Researcher: What are we working with?

Modeller: The target is an HTH arsR-type domain from a bacterial protein, a family best known for DNA-binding regulators. Target sequence: MYTTPDLQLIPETAAVFSNAARLGILERLMTGPCIVGDLVQSTGLEQAVISKQLGLLRSAGLLVCQAQGRCREYRLAHPEAVASALSALSILGEAVASNLRDCPKRTVRKTRTGQSSKEVLP
The binder is a minibinder of two helices joined by a loop. Starting sequence: NERLRKLRGILRGAVDNLESVIGAVERGEAKQFEEPVSPIYQAFLRALLARRRAQYAAVDALLN

Here is the predicted structure of the unmutated complex.
């Protein structure tokens, strides 16, 4: 036995949390069930983007959905597990950020002339 | 700036929703959850609220 069974599940499960749109959807669902329209409003993303991410979350086993008239209502299948995972990732993220602030390992790059730049936002 | 105003509105909505949900959880009135919300879950919701409040304040400051 080369690895424990728990470790073999980690890469696939972690991939669920590696997308910003999916994280935003998960965060809204932590406050209760919702329909796609609620998610459009809370994230500012297009419905097609949200529908794709909901499909991926459902395929990953993290969502339950139920017909609500002509719409589907989504809720988290495992809300306590999702909360624990997000909390652990947040703790790790804070520890990593703190370490990077305290670590002076960046070499000084060549001086470059400043230029104005245009910011393009979606 | 229209993009910043849209973001501020999204953040305001998120803060309002979280405040409502956390309040309902504290009163034992959160019917959207089938079981009582664990301390870890409550801590997650509070941390998220704090983050959304900070984001709102930052965006609001840019608009004023």
């Amino acid at each position: 036995m080369y690895t424990t069974p728990d470790l073999q599940l980690i890469p696939e499960t972690a991939a669920v949390f590696s997308n910003a749109a999916r994280l935003g959807i998960l965060e809204r669902l932590m406050t209760g069930p919702c329909i796609v329209g609620d998610l459009v409003q809370s994230t500012g993303l297009e419905q097609a983007v949200i529908s794709k991410q909901l499909g991926l979350l459902r395929s990953a086993g993290l969502l339950v959905c139920q017909a609500q008239g002509r719409c589907r209502e989504y809720r988290l299948a495992h809300p306590e597990a999702v909360a624990s995972a997000l909390s652990a990732l947040s703790i790790l993220g804070e520890a990593v950020a703190s370490n990077l602030r305290d670590c002076p390992k960046r070499t000084v790059r060549k001086t470059r002339t400043g230029q104005s730049s245009k910011e393009v936002l979606p | 700036n229209e993009r910043l105003r849209k973001l501020r509105g999204i953040l305001r909505g998120a803060v309002d929703n979280l405040e409502s949900v956390i309040g309902a959880v504290e009163r034992g009135e959160a019917k959207q959850f089938e079981e009582p919300v664990s301390p870890i879950y409550q801590a997650f919701l509070r941390a998220l609220l704090a983050r959304r409040r900070a984001q709102y304040a930052a965006v609001d400051a840019l608009l004023n």

Researcher: Where does it sit, and how is each mutation judged?

Modeller: The site centres on the target's M30 and T31, with E27 and R28 just before them, the G32/P33 turn just after, and a second helical stretch from P79 to S90. The binder's helix 1 lies by T31, its loop reaches T31, G32 and E80, and its helix 2 covers M30 and E27. Nothing here is measured in a lab: the structures are modelled, and each effect is called from how a structure prediction model rates the interface.

Researcher: Start in the loop, with P36Y/V37N. What changes?

Modeller: In the starting model, binder P36 and V37 only graze the target's E80. This design is predicted to bind worse, so the parent sequence stays. Y36 does hydrogen-bond to the backbone of target M30 and T31, but N37 finds no lasting partner. Nearby, binder Q32 stops packing on G32 and F33 stops packing on T31. The larger, polar Y36 may disturb its loop neighbours.

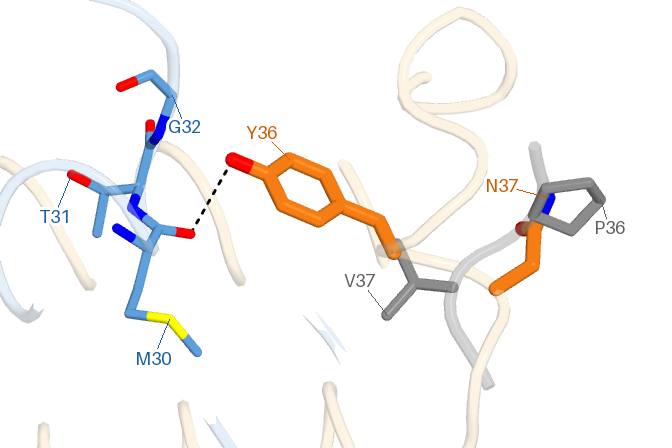
P36Y/V37N with the old binder laid over the new pose: old side chains gray, new ones orange, and target residues M30, T31 and G32 blue. Only one of the repeated predictions is pictured each time, with dashes for its possible hydrogen bonds; some don't hold up in repeat predictions, and the text doesn't count them.

Researcher: Next, I10S in helix 1 together with S38E in the loop?

Modeller: I10 lightly touches target Q41, S42, T43 and G44. S38 hydrogen-bonds to target E80 through both its backbone and its side chain. The pair comes out far behind in the prediction, and the parent sequence is kept. The model gives no trustworthy placement for either new residue, so contacts can't explain the drop. One suspicion is that E38 brings a negative charge towards the negative E80, but I10S may matter as much.

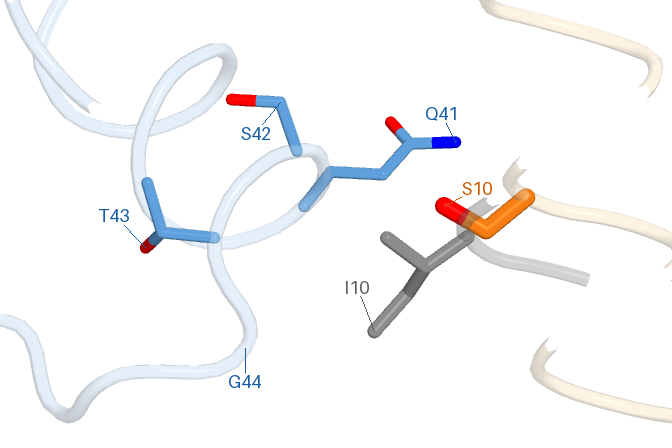
I10S beside target residues Q41, S42, T43 and G44.

Researcher: What about Q32M/Y41W, one in the loop and one in helix 2?

Modeller: Q32 hydrogen-bonds to the backbone of target T31 and packs on G32. Y41 hydrogen-bonds to the backbone of M30 and packs on M30, P79, E80 and A83. With both replaced, the design is predicted to bind worse and is dropped. W41 keeps the M30 hydrogen bond and most of the packing, losing only E80. M32 merely brushes T31 and P33, and its nonpolar side chain probably can't replace glutamine's hydrogen bond.

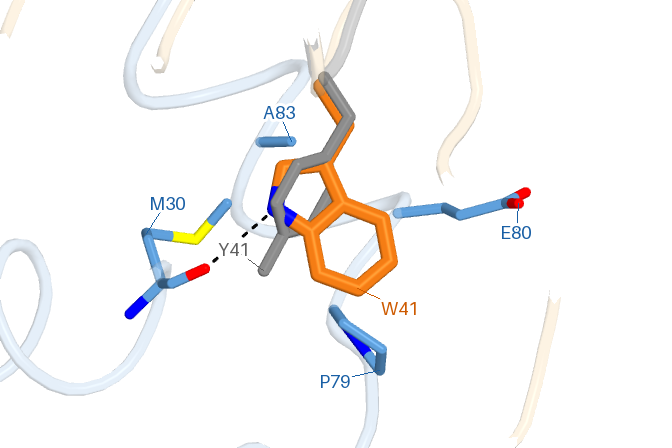
Y41W beside target residues M30, P79, E80 and A83.

Researcher: Now N17R in helix 1 with R52K in helix 2?

Modeller: N17 hydrogen-bonds to target T31, and R52 forms a salt bridge with target E27. The double mutant comes out ahead in the prediction and becomes the parent sequence. K52 keeps the salt bridge. R17 gives up the hydrogen bond but packs on R28 and T31, despite sitting near R28's like charge. Arginine's longer side chain may offer more surface for packing, though the pair can't be separated here.

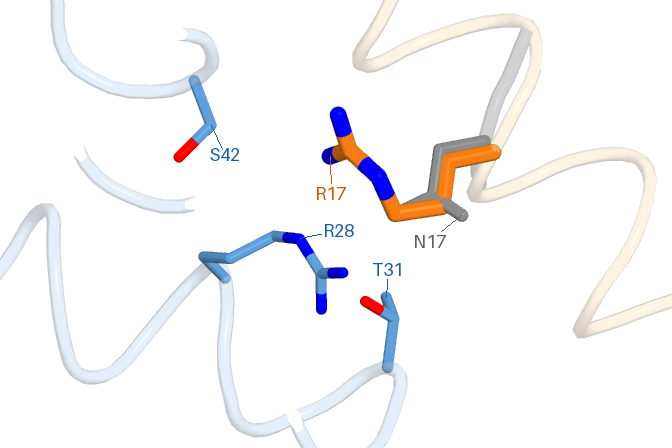
N17R beside target residues R28, T31 and S42.

Researcher: On that new parent, what do V21T and G23A do, both in helix 1?

Modeller: V21 packs on target T31, while G23 has no steady contact with the target. This design is also predicted to bind better, and it is carried forward. T21 still packs on T31, and A23 remains without a partner. Elsewhere, Q32 gains a hydrogen bond to the backbone of T31 and F33 gains packing on M30. Alanine generally suits a helix better than glycine, so a steadier helix 1 is one possible reason, but either mutation could be responsible.

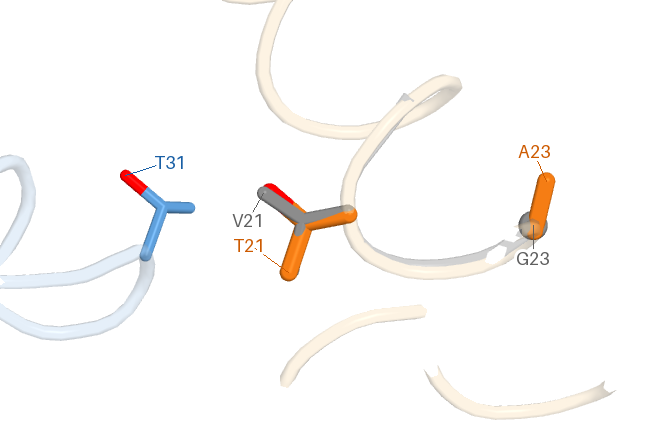
V21T/G23A beside target residue T31.

Researcher: Would S38K/R51H suit the acidic residues nearby?

Modeller: S38 makes its two hydrogen bonds to target E80, and in the current parent R51, in helix 2, forms a salt bridge with target E94. The result is predicted to bind far worse, so the parent sequence stands. K38 packs on E80 without the hydrogen bonds, and H51 touches nothing steadily. R17 loses its packing on T31, E34 its salt bridge with R75, and Y41 its packing on A83. Histidine is shorter and usually less charged than arginine, which may explain the loss at E94.

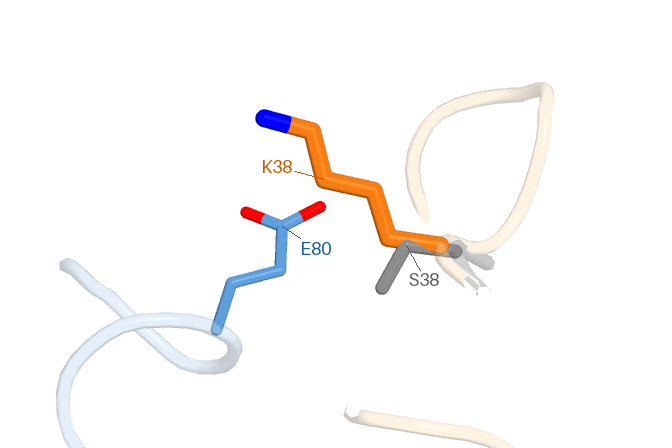
S38K beside target residue E80.

Researcher: Consider R17N/F33Y, which puts asparagine back at 17 and adds a hydroxyl at 33.

Modeller: R17 packs on target R28 and T31, and loop residue F33 packs on M30 and T31. The design falls behind its parent in the prediction and goes no further. N17 regains a hydrogen bond to T31 and packs there, but leaves R28. Y33 moves to new neighbours, hydrogen-bonding to the backbone of L29 and L76 and packing on L29, G32, P33, R75, L76 and P79. That is a longer list of contacts than before, so contacts alone don't explain the result.

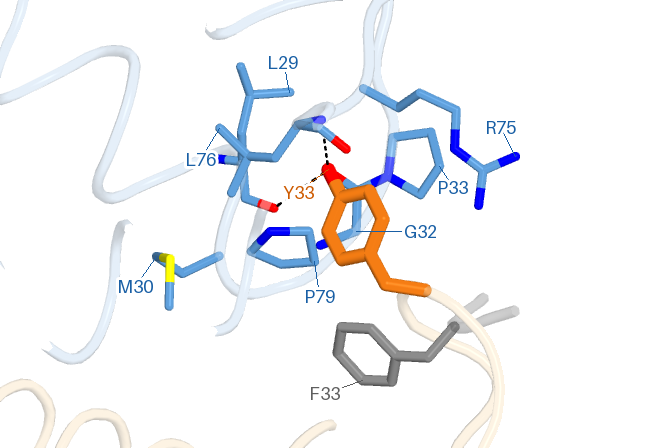
F33Y beside target residues L29, M30, G32, P33, R75, L76 and P79.

Researcher: And T21V/Q32P?

Modeller: T21 packs on target T31. Q32 hydrogen-bonds to the backbone of T31 and packs on G32. With this pair, binding is predicted to be worse, and the parent is unchanged. V21 now only skims T31. P32 still packs on G32, but its side chain has no group to hydrogen-bond with, a likely part of the cost. R17 gains a hydrogen bond to T31, while L45 loses its packing on M30.

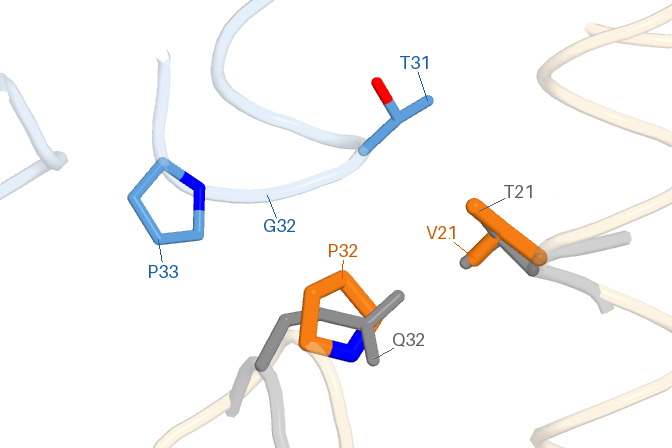
T21V/Q32P beside target residues T31, G32 and P33.

Researcher: How about I10P in helix 1 with L45F in helix 2?

Modeller: I10 has only its light contacts with target Q41 to G44, and L45 packs on M30. The prediction puts this design far behind, so it is set aside. F45 packs on both M30 and T31, P10 just grazes Q41 and S42, and F33 loses M30. Proline tends to disrupt a helix, so I10P is a plausible culprit, but the larger F45 isn't cleared.

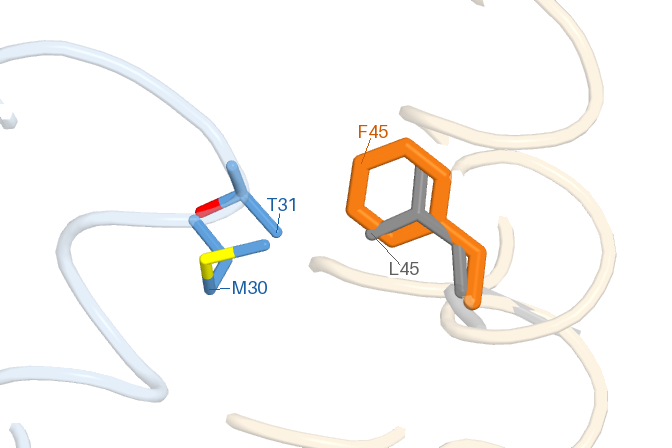
L45F beside target residues M30 and T31.

Researcher: R17K/K52R trades one basic residue for another at both places. Does that matter?

Modeller: R17 packs on target R28 and T31, and K52 holds a salt bridge with E27. The swap is predicted to bind worse, and the parent sequence remains. R52 keeps the salt bridge, and neighbouring R51 adds another to E27. K17 still packs on T31 and still sits near R28's like charge, but no longer packs on R28. That lost packing may count against it.

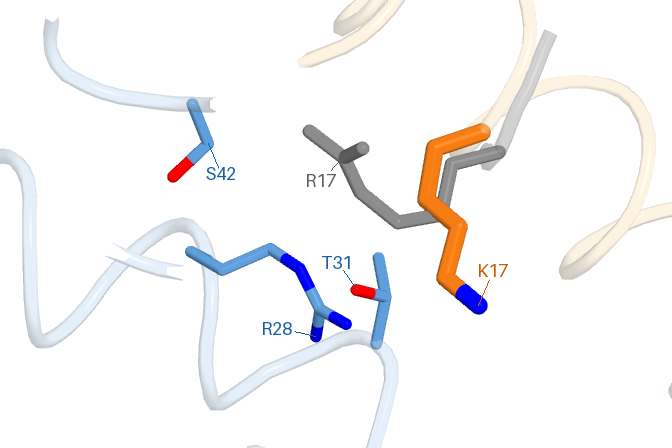
R17K beside target residues R28, T31 and S42.

Researcher: What if helix 1 takes K6T/T21Y?

Modeller: K6 barely reaches target G44, and T21 packs on T31. This one comes out far behind in the prediction and isn't kept. T6 has no steady contact. Y21 still packs on T31, but R17 no longer does, and Q32 loses both its hydrogen bond to T31 and its packing on G32. Q32 packs on P79 instead, and F33 on R75. Tyrosine's bulk may crowd these neighbours.

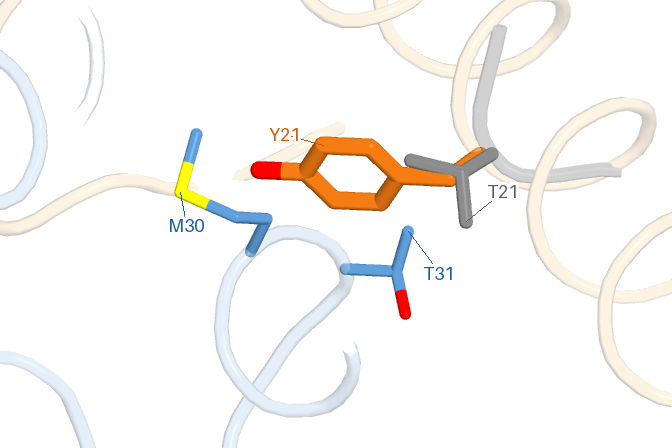
T21Y beside target residues M30 and T31.

Researcher: I10V is a gentler change. What happens when it is paired with P36Y?

Modeller: I10 lightly touches target Q41 to G44, and P36 grazes E80. Binding is predicted to be far worse, leaving the parent in place. V10 packs on T43 and Y36 on P79, yet R17 loses T31, and Q32 again loses its hydrogen bond to T31 and its packing on G32. The new contacts don't seem to repay those losses, and the pair doesn't show which mutation causes them.

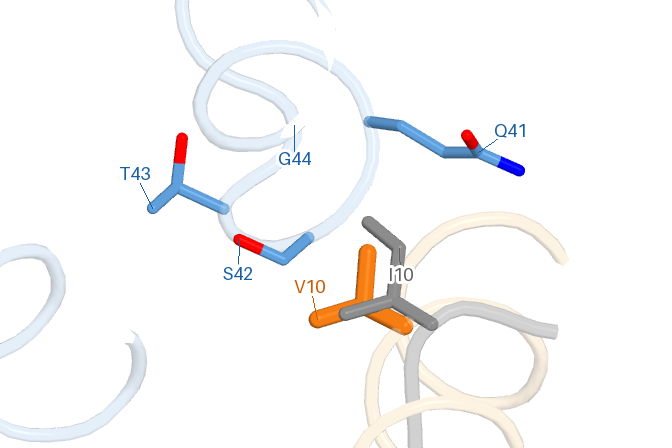
I10V beside target residues Q41, S42, T43 and G44.

Researcher: And E34I/I40M, in the loop and at the start of helix 2?

Modeller: E34 forms a salt bridge with target R75, and I40 only just touches S84. The design comes out level with its parent in the prediction, so the parent sequence is retained. I34 packs on R75 but, being uncharged, can't keep the salt bridge. M40 packs on E80, A83 and S84. The gain at 40 may offset the loss at 34.

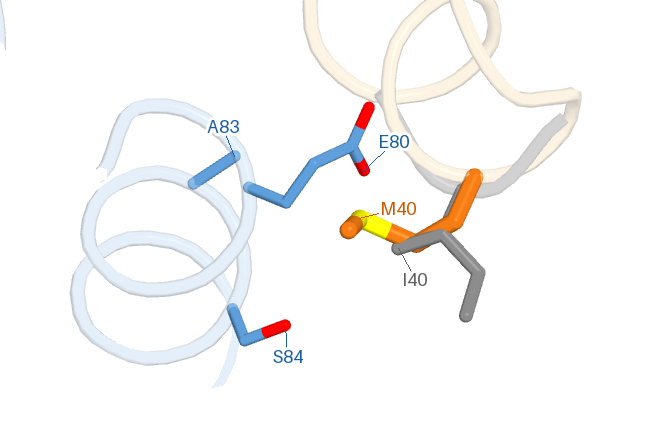
I40M beside target residues E80, A83 and S84.

Researcher: What does I10T/K52E do?

Modeller: I10 has its faint contacts with target Q41 to G44, and K52 its salt bridge with E27. Together the mutations are predicted to bind far worse, and they are rejected. T10 packs on S42. E52 now faces E27 with the same negative charge, a likely penalty even though R51 picks up a salt bridge with E27. The share due to I10T is unknown.

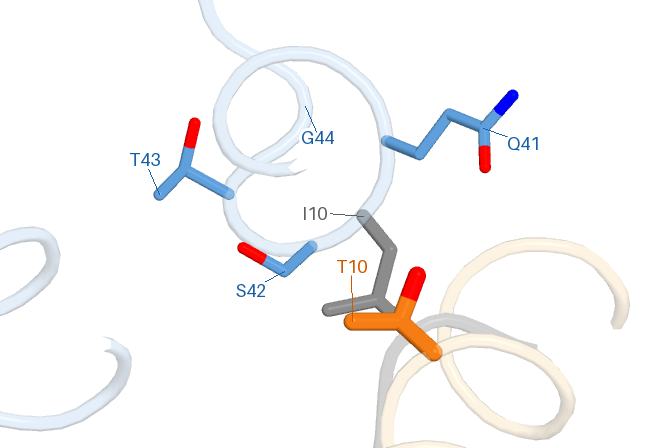
I10T beside target residues Q41, S42, T43 and G44.

Researcher: Now Y41Q/F44Y, both in helix 2?

Modeller: Y41 hydrogen-bonds to the backbone of target M30 and packs on M30, P79, E80 and A83. F44 packs on M30, A83 and L86. This design is predicted to bind better, and it replaces the parent sequence. Q41 keeps the hydrogen bond but packs only on M30, while Y44 keeps all three of its partners. Q32 shifts its packing from G32 to P33, F33 adds G32, and S38 packs on E80 instead of hydrogen-bonding. The contacts don't clearly explain the gain; at least the polar replacements keep the central contacts with M30.

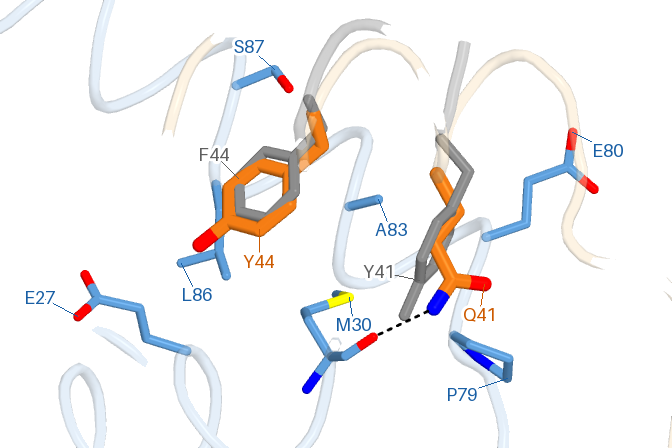
Y41Q/F44Y beside target residues E27, M30, P79, E80, A83, L86 and S87.

Researcher: Position 17 again, with R17H/K52R?

Modeller: R17 packs on target R28 and T31, and K52 pairs with E27. The design is predicted to bind far worse, so the parent sequence holds. R52 keeps the salt bridge. H17 packs on R28 and T31 and even hydrogen-bonds to T31, but L18 loses T31 and F33 loses M30. Those losses may outweigh what H17 gains locally.

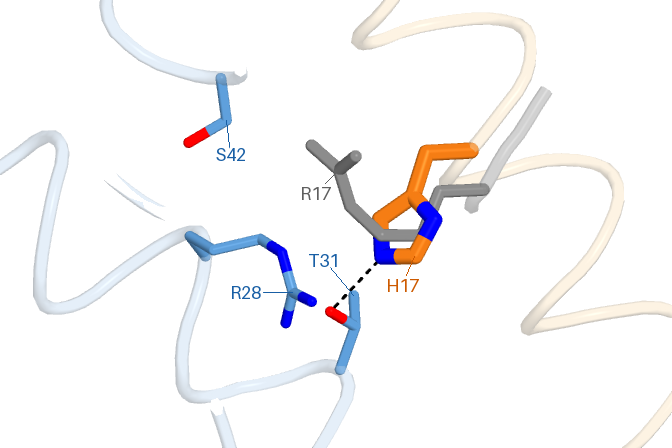
R17H beside target residues R28, T31 and S42.

Researcher: Which design is the best overall?

Modeller: The one carrying N17R, R52K, V21T, G23A, Y41Q and F44Y, predicted to bind far better than the start. Final sequence: NERLRKLRGILRGAVDRLESTIAAVERGEAKQFEEPVSPIQQAYLRALLARKRAQYAAVDALLN

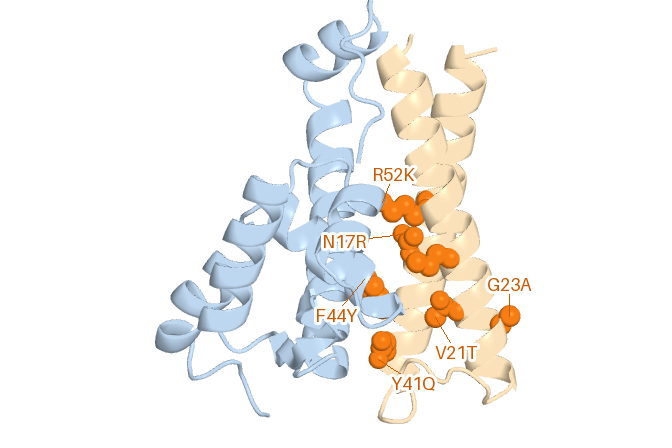
The whole final complex, with the target pale blue, the binder pale orange, and the side chains that differ from the start as orange spheres.

Researcher: What does this target want from a binder?

Modeller: The predictions favor covering M30 and T31 first. From helix 2, that means leucine at 45, tyrosine at 44, and at 41 a side chain that hydrogen-bonds to the backbone of M30. Glutamine is the favored choice at 41, though it arrived together with Y44. From helix 1, L18 and T21 pack on T31; valine and tyrosine at 21 both sit in weaker designs.

At 17, arginine is favored over asparagine, lysine and histidine, although every comparison includes a second mutation. In the loop, Q32 suits the backbone of T31, and neither methionine nor proline keeps that hydrogen bond. F33 adds nonpolar packing.

Near E27, the binder wants positive charge at 52. Lysine and arginine both keep the salt bridge, while glutamate brings like charges together.

Researcher: And what should be avoided?

Modeller: Be wary of replacing I10. Serine, proline, valine and threonine all appear in designs predicted to be far worse, though always with a partner mutation, and its light contacts with the target don't explain why. Keep S38 small and uncharged, since the designs with glutamate or lysine there fall far behind. Leave P36 alone too, as tyrosine there features in two weaker designs. Position 34 looks more tolerant: losing its salt bridge with R75 costs little when I40M comes with it.

Above all, don't just count contacts. Some designs gain hydrogen bonds or packing and still come out behind, often as neighbouring residues lose their hold on M30 or T31.